The target is the NIF system FeS cluster assembly NifU C-terminal domain-containing protein from Planctomycetota.

Target sequence: MSESLKEQVARILTEEVAPAFELDGSRIEVVDVSDGVAQLRFDGVCSSCPATLMTIIMGLEQELQKRIPQIAYIEAVI

Starting minibinder sequence: NKKLKKIIKIIIHIIFIKNLIKKIKKLKKKIKNASKDEKQRAKRIIKRIKKQLIITIILLIILIKEQQ

Here is the predicted structure of the unmutated complex.
């Protein structure tokens, strides 16, 4: 039984990447993974704090790309 | 210090913008000799990054003007 790229991203975020940033992986939803772009929705993160979200995205992207090189870009969705 | 916190936020916006521009440049370089399908996929990704770039620039302008 093979694991889709979306499932792989969700697993790696929950098990490795989110814990490394002390983030609750259950509050990060992988909405879609297509064309090497992962769309993430963050539950409970301050939506009026753009710098915080940018910092999180840059860190998650860097660590995720190390583990799953097929991911070229991460974006946050509402 | 409130002024220091604002400067840090500005720096974060600038770094994020620079990273987005770097991604666009890497994608454009990668597709120079790519197949038609790979070029179209890269163009779709670039379009999404450009939208985020515009939003981030607007947010930066708003942040800078808060001292008014």
């Amino acid at each position: 039984m093979s694991e889709s790229l979306k499932e792989q991203v969700a697993r790696i975020l929950t098990e490795e990447v989110a814990p490394a940033f002390e983030l609750d992986g259950s509050r990060i939803e992988v909405v879609d993974v297509s064309d090497g772009v992962a769309q993430l929705r963050f539950d409970g993160v301050c939506s009026s704090c753009p710098a915080t979200l940018m910092t999180i995205i840059m860190g998650l992207e860097q660590e995720l790309q190390k583990r799953i090189p097929q991911i070229a870009y991460i974006e946050a969705v509402i | 210090n409130k002024k220091l916190k604002k400067i840090i936020k500005i720096i974060i916006h600038i770094i994020f913008i620079k990273n987005l521009i770097k991604k666009i440049k890497k994608l454009k370089k990668k597709i120079k000799n790519a197949s038609k399908d790979e070029k179209q996929r890269a163009k779709r990704i670039i379009k999404r990054i450009k939208k985020q770039l515009i939003i981030t620039i607007i947010l930066l302008i708003i942040l800078i003007k808060e001292q008014q």

However plausible they seem, all structures and binding effects described here were computed, not measured.

The first step, H13M, lowered predicted affinity relative to the starting design, which remained the template. In the binder's first helix, His13 had rested against the target's Ala51 and Met54, whereas methionine reached only Met54. The binder's Ile12 and Ile15 also lost contact with the target's Met54 and Met58, respectively, suggesting a looser fit along this helix.

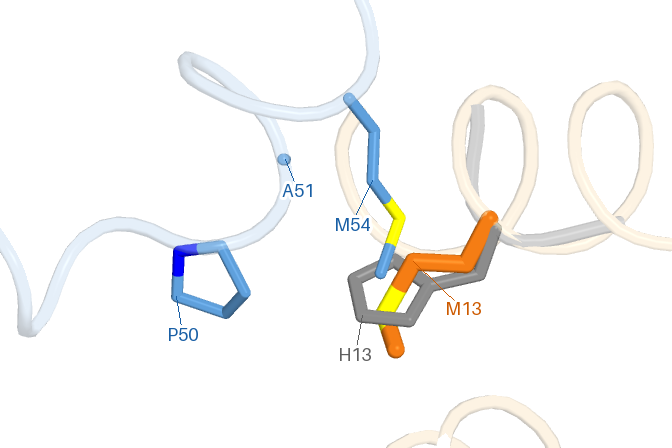
H13M beside target Pro50, Ala51 and Met54, with the old side chain in gray, the new one in orange and target residues in blue. The close-ups each come from a single predicted structure, whose polar contacts are dashed; the discussion ignores those that don't recur across predictions.

R41F, in the second helix, was inferior by the score. Arginine had lain against the target's Asp35, which phenylalanine only grazed. An acidic loop residue probably favors a positively charged neighbor over a nonpolar ring.

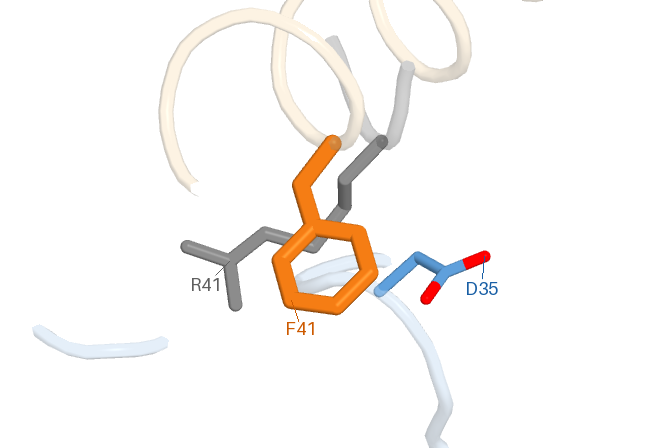
R41F and target Asp35.

With F16Y, predicted affinity was much higher, and this variant became the template. The ring, on the first helix, stayed against the target's Met54 and Met58 but no longer touched Ile57. In the other helix, the binder's Arg41 gained a hydrogen bond to the backbone of target Asp35. The binder may have settled a little differently, but no contact by the added hydroxyl accounted for so large a gain.

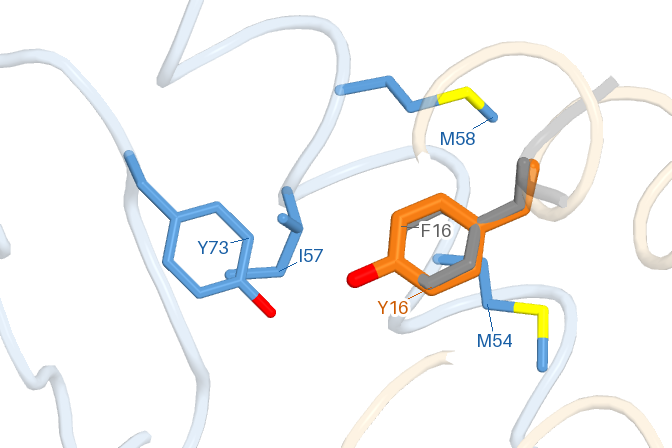
F16Y with target Met54, Ile57, Met58 and Tyr73.

The pair K9P/I12M was far inferior by the score. Proline scarcely reached the target's Ala51, which Lys9 had covered, and Met12 kept Ala51 but exchanged Met54 for Thr55. The binder's Thr56 lost Met54 too. Proline lacks a backbone NH and may have disturbed the first helix, although its effect could not be separated from that of the methionine.

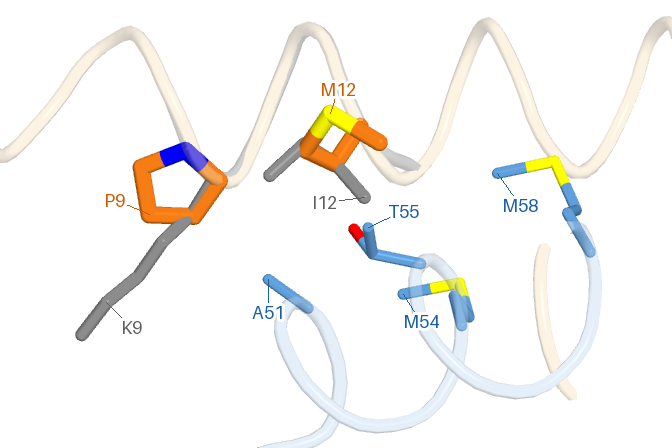
K9P/I12M with target Ala51, Met54, Thr55 and Met58.

I12L/Q52K gave a much lower predicted affinity, and the binder could not be placed reliably. In the template, Ile12 had met the target's Ala51 and Met54, while Gln52, on the second helix, had brushed Tyr73. Either the altered branching or the new charge could have been responsible.

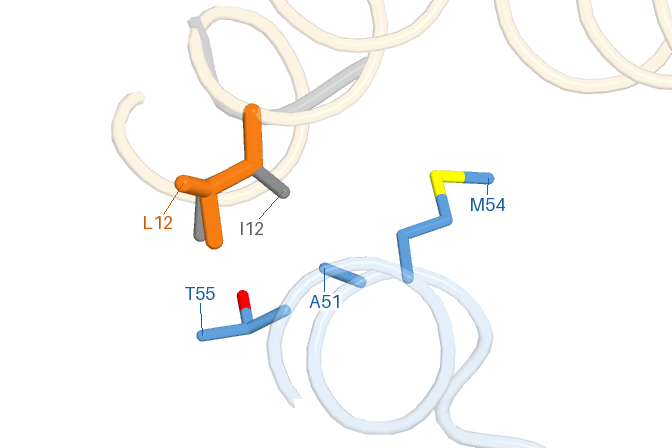
I12L, laid onto the template's pose, with target Ala51, Met54 and Thr55.

The next step, R48Y, was far inferior by the score and left the binding geometry uncertain. From the second helix, Arg48 had lain across the target's Val37 and formed a salt bridge with Glu75, both on strands. Arginine suits such a site because it has an aliphatic stem and a charged tip, and tyrosine could not supply the charge.

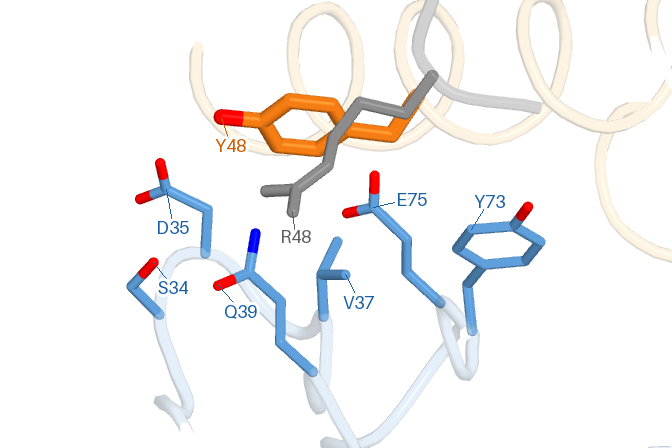
R48Y among target Ser34, Asp35, Val37, Gln39, Tyr73 and Glu75.

Predicted affinity was lower for I12A/R41L. The short Ala12 still touched the target's Ala51 but fell short of Met54. Leu41 stayed against target Asp35 without the backbone hydrogen bond that arginine had donated. Each mutation removed an interaction, so either or both could have contributed.

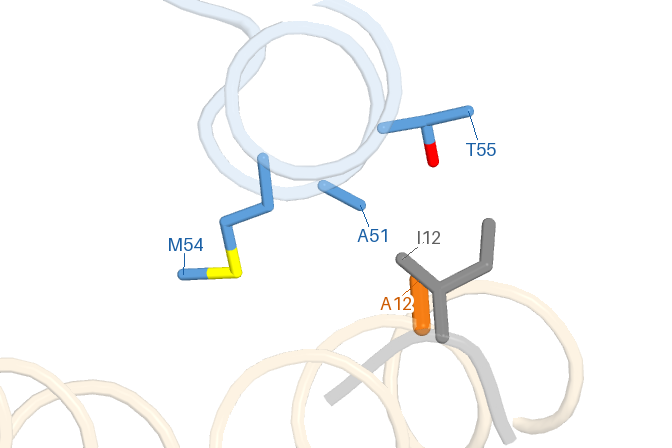
I12A with target Ala51, Met54 and Thr55.

K9E/R48M left predicted affinity much lower than the template's. Glu9 preserved the contact with the target's Ala51. Met48 lay against target Val37 and Tyr73, but the salt bridge to Glu75 was gone. At target Asp35, the hydrogen bond from the binder's Arg41 and the contact from its Ile45 also disappeared. Together with R48Y, this suggested that position 48 needed its positive charge, though the charge reversal at position 9 may have added to the loss.

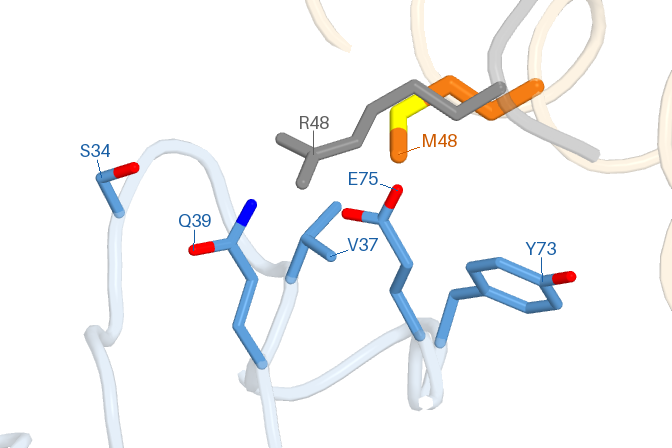
R48M with target Ser34, Val37, Gln39, Tyr73 and Glu75.

By the score, I49F was far inferior, and no dependable arrangement of the complex emerged. Ile49, on the second helix, had nestled against the target's Tyr73. Phenylalanine is also hydrophobic, so the likely problem was size or shape.

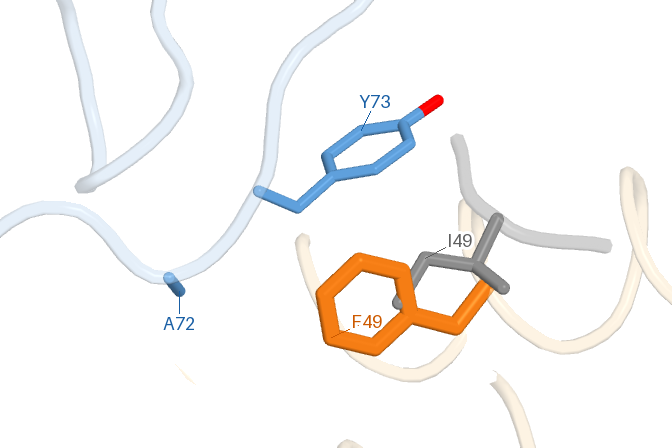
I49F near target Ala72 and Tyr73.

L20A brought a lower predicted affinity. Leu20, on the first helix, had only skimmed the target's Tyr73, and alanine made no lasting contact with the target. The binder's Ile12 also slipped off target Met54, hinting that the leucine helped to seat the helix despite its marginal direct contact.

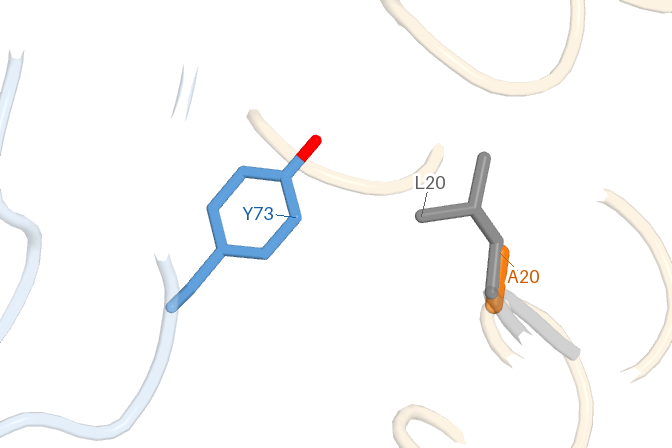
L20A and target Tyr73.

For H13F/L20Y, predicted affinity was much lower, and the binder's position was unresolved. The mutations put larger rings where His13 had met the target's Ala51 and Met54 and where Leu20 had approached Tyr73. Crowding at either site was plausible but could not be confirmed.

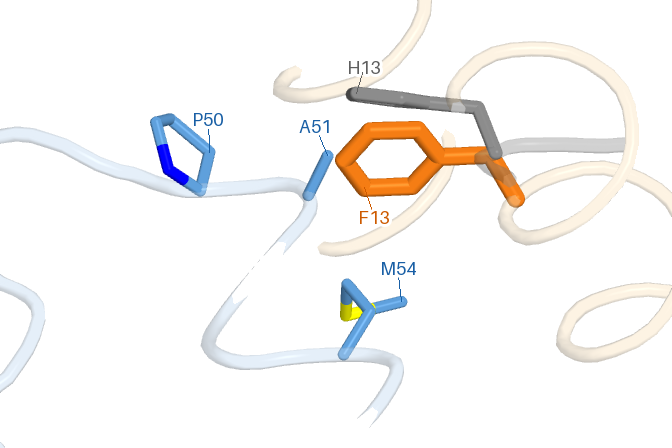
H13F with target Pro50, Ala51 and Met54.

Q52G was superior by the score and was carried forward as the template. Like glutamine, glycine made only glancing contact with the target's Tyr73. Elsewhere, the binder's Arg48 gained a hydrogen bond to target Ser34, while its Lys23 lost contact with Tyr73. Glycine usually destabilizes helices, but here removing the side chain may have let the second helix sit more favorably against the target's strands.

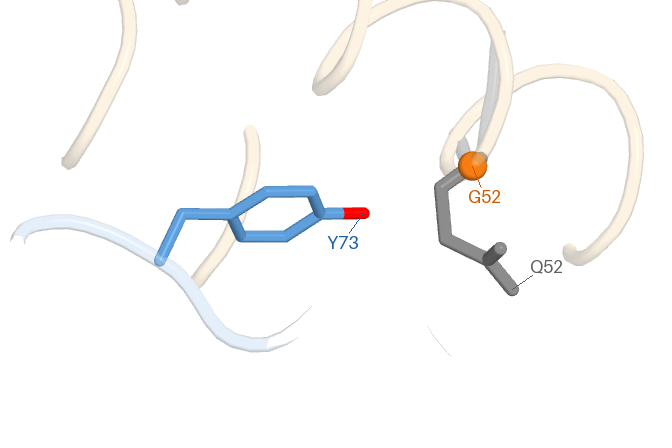
Q52G and target Tyr73.

A42L/I45L, both in the second helix, gave a higher predicted affinity and became the new template. Position 42 had no persistent target contact before or after. Ile45 had by now been touching the target's Asp35, Val37 and Ala72, of which Leu45 kept only Ala72, while the binder's Arg44 lay more closely against Asp35. These contacts did not clearly explain the gain, and neither mutation could be credited alone.

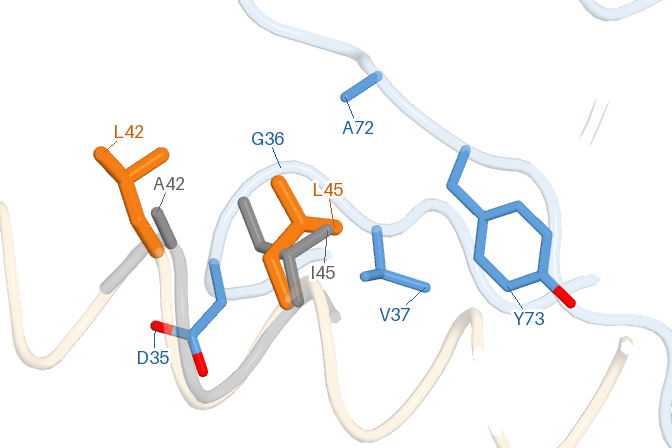
A42L/I45L with target Asp35, Gly36, Val37, Ala72 and Tyr73.

The step R44Y/G52L was far inferior by the score. Tyr44 hardly met the target's Asp35, forfeiting arginine's close contact and salt bridge. Leu52 pressed against target Tyr73, but the binder's Leu20 lost its contact with that ring. The binder's Lys23 also lost a hydrogen bond to the backbone of target Ala72, and Leu45 shifted from Ala72 to Asp35. The missing charge, the added bulk or both may have displaced the helices.

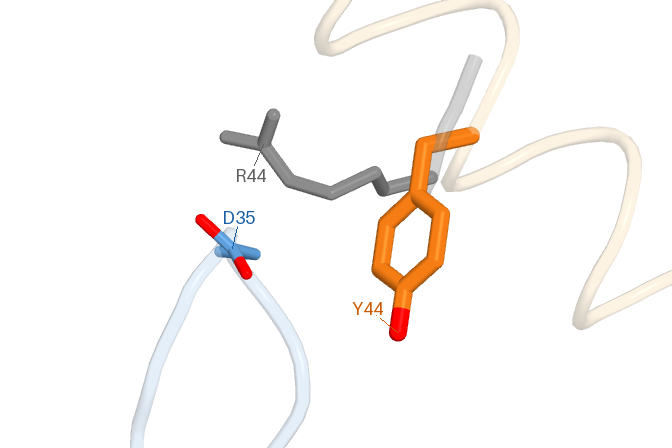
R44Y and target Asp35.

Y16F/K18I left predicted affinity about the same, and the template was retained. Phe16 touched the target's Ile57 as well as Met54 and Met58, while the binder's Ile12 lost Met54. Position 18, also in the first helix, made no sustained target contact as either lysine or isoleucine.

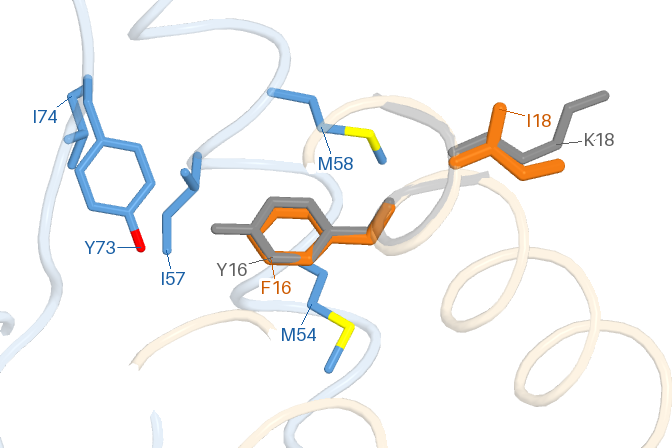
Y16F/K18I with target Met54, Ile57, Met58, Tyr73 and Ile74.

With I49T, predicted affinity was much lower, and the model gave no trustworthy placement of the binder. Threonine branches like isoleucine but is smaller and polar, offering less hydrophobic surface to the target's Tyr73. Since the larger phenylalanine had also fared badly, this site appeared to need both the shape and the nonpolar character of isoleucine.

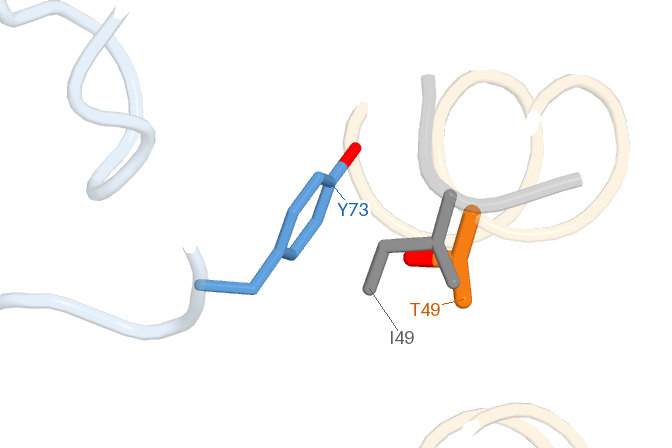
I49T and target Tyr73.

Y16F on its own was comparable by the score, so the template kept tyrosine. Phenylalanine again added the target's Ile57 to the contacts with Met54 and Met58. The large earlier benefit of tyrosine therefore seemed to depend on the surrounding sequence: once positions 42, 45 and 52 had changed, either ring served.

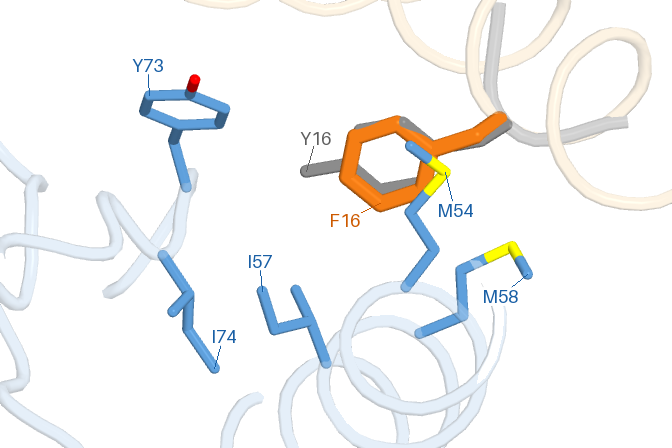
Y16F with target Met54, Ile57, Met58, Tyr73 and Ile74.

The best design carried F16Y/A42L/I45L/Q52G. Its predicted affinity was much higher than that of the start, and its interface was modelled with confidence.

Final sequence: NKKLKKIIKIIIHIIYIKNLIKKIKKLKKKIKNASKDEKQRLKRLIKRIKKGLIITIILLIILIKEQQ

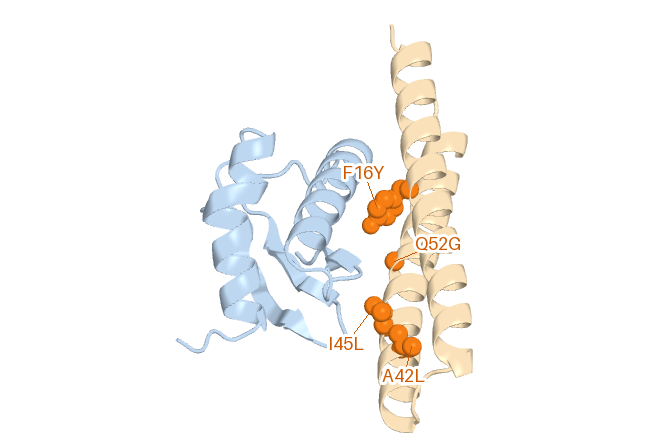
The whole final complex, with the target in pale blue, the binder in pale orange and side chains that differ from the start as orange spheres.

Against this target, the predictions favored a binder that covered a nonpolar helical face and brought positive charge to the acidic residues nearby. On that face, the binder's Lys9, Ile12, His13, Ile15 and an aromatic ring at position 16 covered the target's Ala51, Met54 and Met58, supported by Thr56 at Met54 and Leu59 at Pro50. Around the target's Tyr73, the preferred binder residues were isoleucine at 49, leucine at 20 and glycine at 52, with Leu45, introduced together with Leu42, beside target Ala72.

The polar part of the interface favored long, basic binder side chains: Arg41 and Arg44 at the target's Asp35, and Arg48 spanning its Ser34, Val37 and Glu75. The binder's Lys23, which was never varied, paired with target Glu61 and the Ala72 backbone. The predictions argued most clearly against replacing Arg48 or Arg41 with uncharged residues, making position 49 bulkier or polar, trimming Leu20 and exchanging His13 for methionine. On the weaker evidence of paired mutations, they also discouraged proline at 9, changes to Ile12 or Arg44, and a long side chain at 52.